User: What surface does this nanobody cover on its target, a DUF2829 domain-containing protein from Bacillota?

Target: MFDIEKMRIVPMTLGKYFESRGWSVPYDLPKTTKGYKIENDAGLSSWMSYEEFRDRYKEYMGLSFSGALELLKQGCAVAREGWNGKGIFIVLQKPDANSKMTHPYIYIDTTELVTDSDLAPKDRVPWVASQTDLLAEDWVIVL

Starting nanobody: EVQLVESGGGLVQAGGSLRLSCVASGIDANLYLAAWYRQPPGNERDWVATILGKKPRYADSVKGRFTVSRDNAKNTLYLQMNSLEPEDTATYYCWDGLKNIWGQGTLVTVSS

The two are predicted to dock like this:
Amino acid sequence: MFDIEKMRIVPMTLGKYFESRGWSVPYDLPKTTKGYKIENDAGLSSWMSYEEFRDRYKEYMGLSFSGALELLKQGCAVAREGWNGKGIFIVLQKPDANSKMTHPYIYIDTTELVTDSDLAPKDRVPWVASQTDLLAEDWVIVL
Amino acid sequence: EVQLVESGGGLVQAGGSLRLSCVASGIDANLYLAAWYRQPPGNERDWVATILGKKPRYADSVKGRFTVSRDNAKNTLYLQMNSLEPEDTATYYCWDGLKNIWGQGTLVTVSS
């Protein structure tokens, strides 16, 4: 199961991974370790640390926004690592037969947000890039 | 489905050594997050050692005497146990943390 193009990848700590699986978190677990939940198209779930993912998939990690923008143009979703692995990502939407917009635009998608708050909004809205986002070098692919 | 099979347990005199093995089999078996636990007779299961990637962690009671390691080519987790004491007598269990599954255990008895 090494085909990254067929995987859903969601940033989360190891502790949050256990919670997402419905498991108790052992007291001796290094639960604050940052990483990614990885789920294949057959529904099998696993987890990989950020360091292992970075080493294995370097071309998709630590991107400047210019690199992230090229992935957006290719139809990929991207996210900041600084968004704390909450299931937030941006997507470029290109016009098609069902579109009212005649030009491409980028939206932020929070519909898959992983949060401790029941009140957090889950929407797709136009993305307005901040200077901080544009100058960041922690962009990653979301598959 | 991944299955875990421990081996290497047995009877050993105090001060001796044993090497436990845990072989993971099945599709996607890898032991990236794996651990050894032990259950002394009549007692609760206690944590012994964990490995996450290449980084091991140990319970204070075994630190310096036990070494956990993994052979990725064989999908095998090892526990090298040195300077064994009667208090180390227990059934030792292998745990795959990313799948939350357990082996059946291997008994280690340390005689005085």

Expert: It covers an aromatic-rich patch spanning helices, a strand and a loop, with acidic residues alongside. The structures and binding effects described here are computed predictions, not experimental measurements. Numbering runs sequentially along each chain, without an antibody scheme. Each variant is made from the template, meaning the best design so far.

User: What do Trp95Phe and Lys99Glu do in CDR3?

Expert: Trp95 rests against target Phe18 and Pro26, while Lys99 grazes target Trp23. The pair brings a large predicted loss. No reliable pose emerges, so the smaller ring, the reversed charge or both could be responsible.

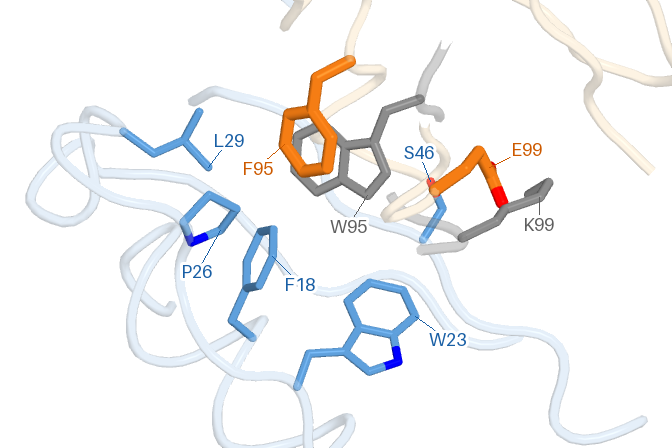
Trp95Phe and Lys99Glu near target Phe18, Trp23 and Pro26, with old side chains gray, new ones orange and target residues blue. Only one of the repeated predictions is pictured each time, with dashes for its possible hydrogen bonds; some don't hold up in repeat predictions, and the text doesn't count them.

User: What about Tyr32His, Pro56Ile and Lys99Arg?

Expert: Tyr32 in CDR1 lies against target Trp47 and Glu52 and hydrogen-bonds to Ser49. Pro56 in CDR2 has no stable contact, and Lys99 brushes target Trp23. This variant is far inferior by the score. Its placement is uncertain, so contacts cannot explain why.

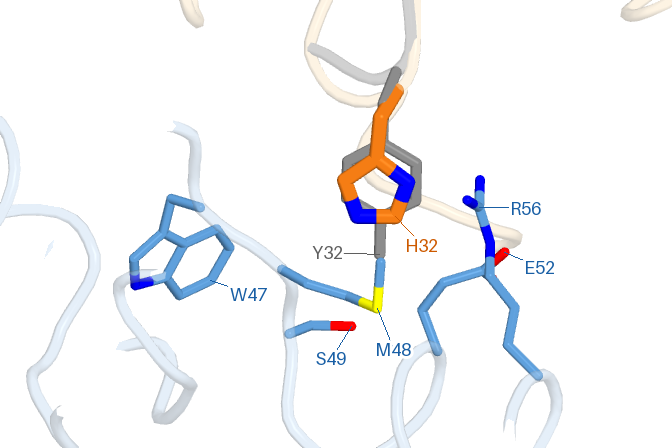
Tyr32His beside target Trp47, Ser49 and Glu52.

User: And Asp28Leu, Tyr32Gln and Arg57Lys?

Expert: The binder's Asp28, in CDR1, skims target Leu44, Tyr32 meets target Trp47, Ser49 and Glu52, and Arg57 in CDR2 hydrogen-bonds to the backbone of the target's own Asp28. By the model, the variant is less likely to bind. Without a dependable pose, the cause stays open.

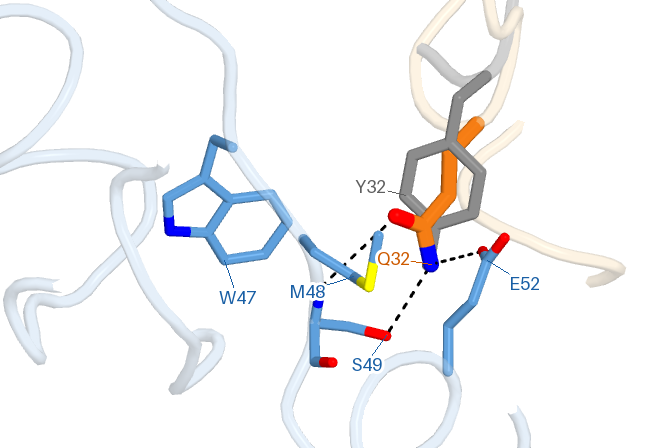
Tyr32Gln near target Trp47, Ser49 and Glu52.

User: How about Asp28Leu with Gly53Tyr and Lys54Arg?

Expert: Binder Asp28 only skims target Leu44, and neither CDR2 residue holds a contact. The result is a predicted gain, and this variant becomes the template. Leu28 nestles against target Met1 and Phe2. Tyr53 lies along target Glu51 and Glu52 and hydrogen-bonds to Asp55, which also forms a salt bridge with binder Arg54. Trp95 gains target Leu29, though Tyr32 loses target Trp47 and Ser49, and Leu33 loses target Phe18. Added nonpolar burial and polar pairing with the acidic helix plausibly outweigh those losses, but no single mutation can be credited.

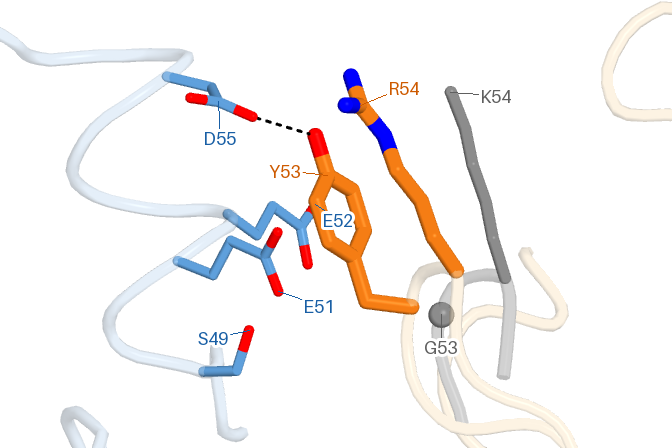
Gly53Tyr and Lys54Arg beside target Glu51, Glu52 and Asp55.

User: What happens with Tyr32Gln and Gly97Ala?

Expert: Tyr32 now leans on target Glu52, and Gly97 in CDR3 lightly touches target Phe18 and Trp23. The model finds binding much less likely and gives no trustworthy pose. The added methyl might crowd those rings, but its effect cannot be separated from the glutamine's.

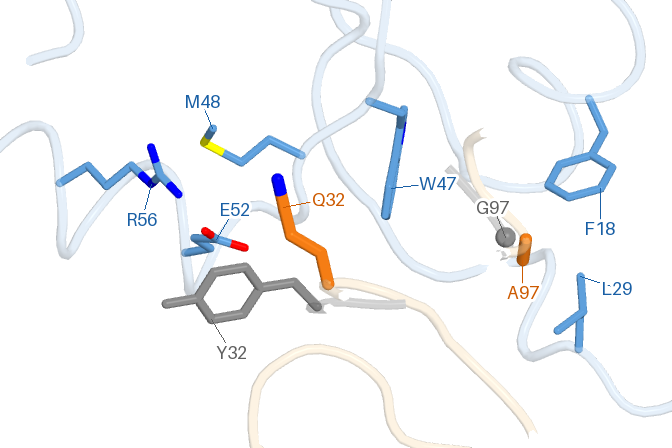
Tyr32Gln and Gly97Ala with target Phe18, Trp47 and Glu52.

User: And Arg54Ser with Leu98Thr?

Expert: Arg54 pairs with target Asp55. Leu98 in CDR3 sits against target Trp47, its backbone hydrogen-bonded to target Tyr17. The predicted loss is large. The pose is unresolved, though giving up both a positive charge and nonpolar bulk is a plausible cause.

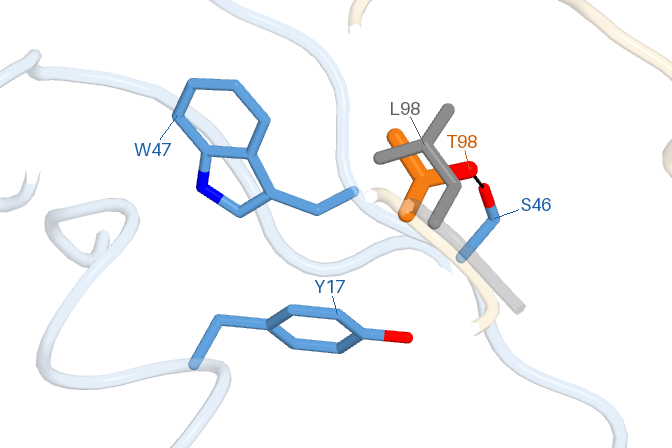
Leu98Thr near target Tyr17, Ser46 and Trp47.

User: What of Tyr32Met, Tyr53Gly and Leu98Glu?

Expert: Both tyrosines contact the target's acidic helix, and Leu98 meets target Tyr17 and Trp47. By the score, this combination is far inferior, with no settled pose. A charge beside target Trp47 may be costly, although two rings disappear as well.

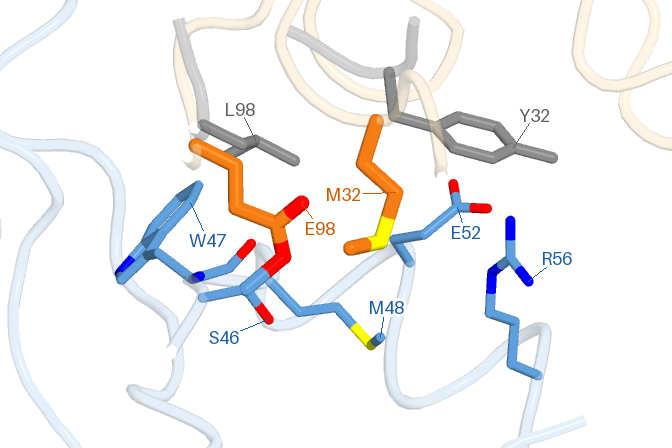
Leu98Glu and Tyr32Met with target Trp47, Glu52 and Arg56.

User: How do Tyr53His and Asn100Leu fare?

Expert: Tyr53 engages target Glu51, Glu52 and Asp55, while Asn100 in CDR3 rests on target Trp23. The variant is much less likely to bind, by the model. It cannot be placed reliably, so contacts offer no explanation.

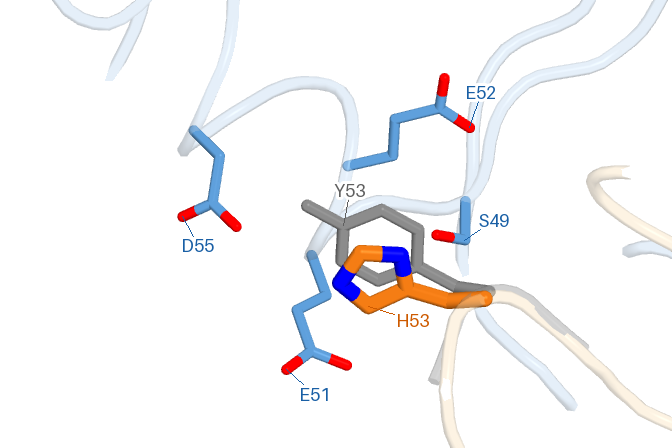
Tyr53His overlaid on the template's pose, near target Glu51, Glu52 and Asp55.

User: And Tyr32Lys, Tyr53His and Leu98Trp?

Expert: The tyrosines share target Glu52, and Leu98 adjoins target Trp47. A large predicted loss follows, without a credible pose. Tryptophan may be too bulky for the leucine's place, but this variant does not isolate it.

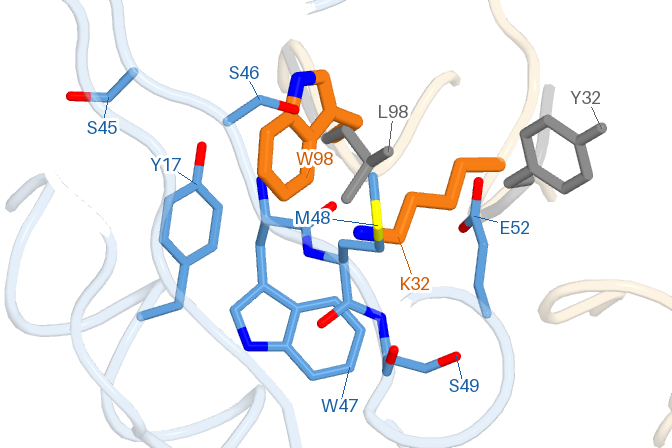
Leu98Trp and Tyr32Lys overlaid on the template's pose, near target Tyr17, Trp47 and Glu52.

User: What about Tyr32Leu, Tyr53Gly and Lys99Gln?

Expert: The tyrosines lie on the target's acidic helix, and Lys99 just reaches target Trp23. The prediction is essentially unchanged, and the template stays. Leu32 only grazes target Trp47, Met48 and Ser49, Gly53 holds no contact, and Arg54 loses its salt bridge. However, Gln99 hydrogen-bonds to target Ser46 and the Ser45 backbone, and Leu33 regains target Phe18. These contacts may offset the losses, suggesting that neither tyrosine is indispensable.

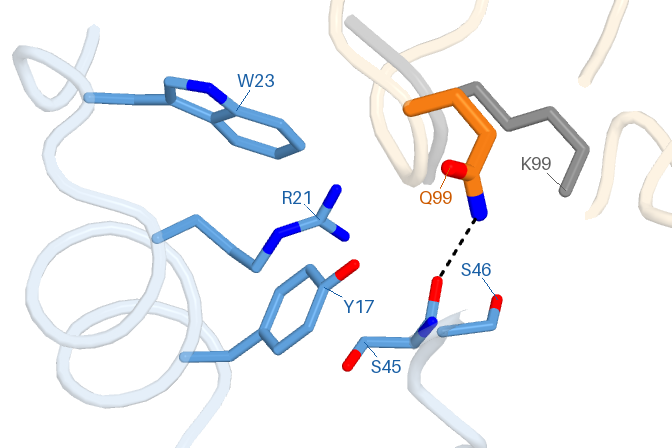
Lys99Gln near target Trp23, Ser45 and Ser46.

User: And Lys99Gln with Ala34Val?

Expert: Ala34 in CDR1 has no lasting contact, and Lys99 brushes target Trp23. This variant is superior by the score and becomes the template. Gln99 hydrogen-bonds to the backbone of target Ser45, while Val34 makes no stable contact. Binder Ile27 and Tyr37 add packing against target Met1 and Asp28, respectively, and binder Trp47 loses its hydrogen bond to that aspartate. A neutral amide probably suits the strand's backbone, though valine could contribute indirectly.

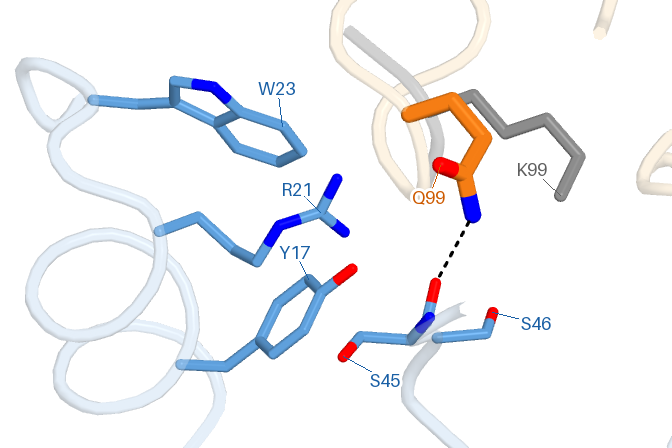
Lys99Gln with target Tyr17, Trp23 and Ser45.

User: What do Tyr32Trp and Tyr53Asp do?

Expert: Tyr32 now touches target Glu52 and hydrogen-bonds to Arg56, while Tyr53 covers target Glu51, Glu52 and Asp55. The model makes binding far less likely. The pose shifts: Trp32 meets target Leu14, Thr33, Trp47 and Ser49, Asp53 finds no steady partner, and binder Tyr37 loses its hydrogen bond to target Asp28. The acidic helix may repel aspartate, and the larger ring may favor a different fit.

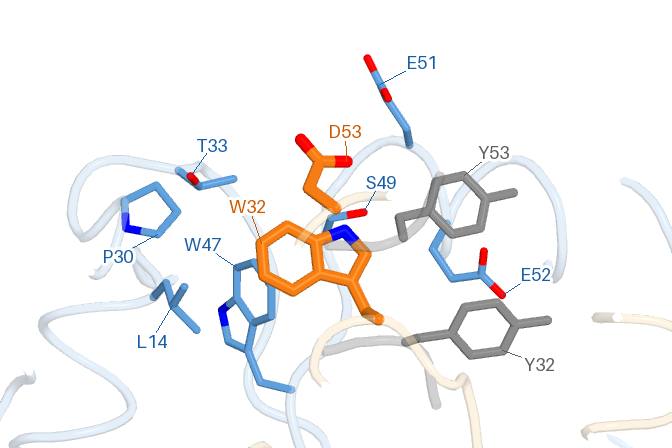
Tyr32Trp and Tyr53Asp with target Leu14, Trp47, Glu51 and Glu52.

User: How about Leu28Ile, Tyr53Leu and Leu98Lys?

Expert: Leu28 contacts target Phe2 and Leu44, Tyr53 the acidic helix, and Leu98 target Tyr17 and Trp47. Together they give a large predicted loss. No pose is reliable, so a penalty for charge at binder position 98 is only a guess.

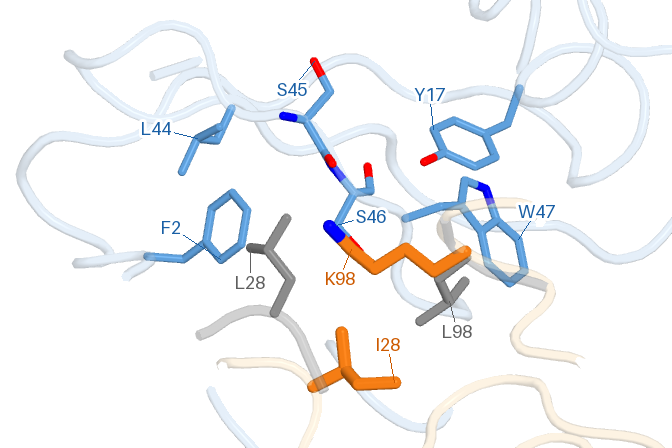
Leu98Lys and Leu28Ile overlaid on the template's pose, near target Phe2, Leu44 and Trp47.

User: And Leu52Val with Leu98Ile?

Expert: Leu52 in CDR2 rests on target Pro30 and Thr33, and Leu98 on target Trp47, with its backbone bonded to Tyr17. The variant is far inferior by the score. Val52 keeps only target Pro30, while Ile98 retains the backbone bond and touches target Tyr17, Ser46 and Trp47. The nanobody shifts, separating Tyr32 from target Glu52 and Leu33 from target Leu14. Both new side chains branch closer to the backbone, which may disturb the fit.

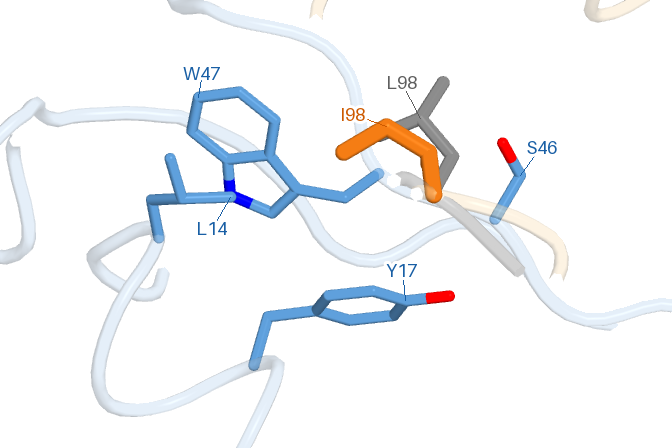
Leu98Ile beside target Tyr17, Ser46 and Trp47.

User: What about Tyr32His, Tyr53Gly and Gln99Asn?

Expert: Tyr32 meets target Glu52 and Arg56, Tyr53 the same helix, and Gln99 the backbone of target Ser45. Binding becomes much less likely, by the model. His32 touches and hydrogen-bonds to target Glu52, but Gly53 has no steady partner and Asn99 merely grazes target Trp23. CDR1 contacts with target Met1 and Phe2 also disappear. Asparagine may be too short to reach the strand and compensate for the missing tyrosines.

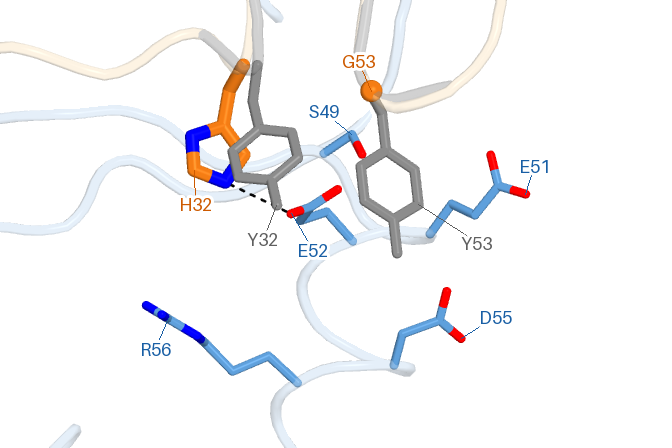
Tyr32His and Tyr53Gly near target Glu52, Asp55 and Arg56.

User: Which design is best overall?

Expert: The one carrying Asp28Leu, Ala34Val, Gly53Tyr, Lys54Arg and Lys99Gln: EVQLVESGGGLVQAGGSLRLSCVASGILANLYLVAWYRQPPGNERDWVATILYRKPRYADSVKGRFTVSRDNAKNTLYLQMNSLEPEDTATYYCWDGLQNIWGQGTLVTVSS

By the model, it is far more likely to bind than the start, with moderate confidence in its interface.

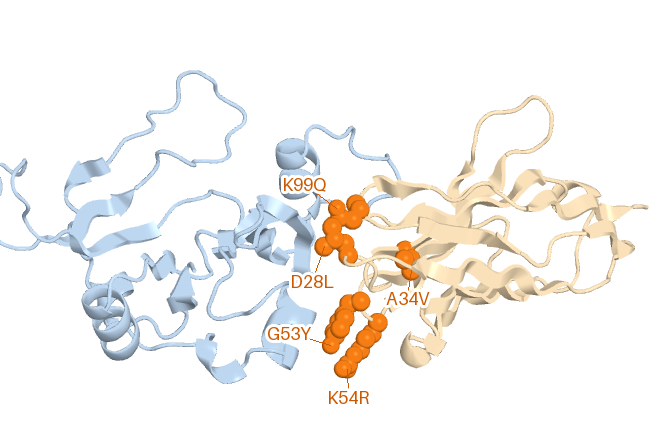
The whole final complex, with the target pale blue, the binder pale orange and side chains that differ from the start as orange spheres.

User: What does this target want from a binder?

Expert: The predictions favor well-fitting nonpolar side chains: Leu28 against target Phe2 and Leu44, Leu52 against target Pro30 and Thr33, Trp95 against target Phe18, Pro26 and Leu29, and Leu98 against target Trp47. Around these they favor hydrogen-bonding groups with enough reach: Tyr32 and Tyr53 along the acidic helix, Gln99 at the target's Ser45 backbone, and Tyr37 and Arg57 at target Asp28. Binder Arg54 is retained, but its salt bridge is not a steady feature of the final interface.

The predictions disfavor variants that replace binder Leu98, even with isoleucine, shrink Leu52 or Trp95, or put an acid at position 53 or 99. Replacing both Tyr32 and Tyr53 is tolerated only in a variant that also gains Gln99. Because every variant combines mutations, these preferences remain inferences about individual positions.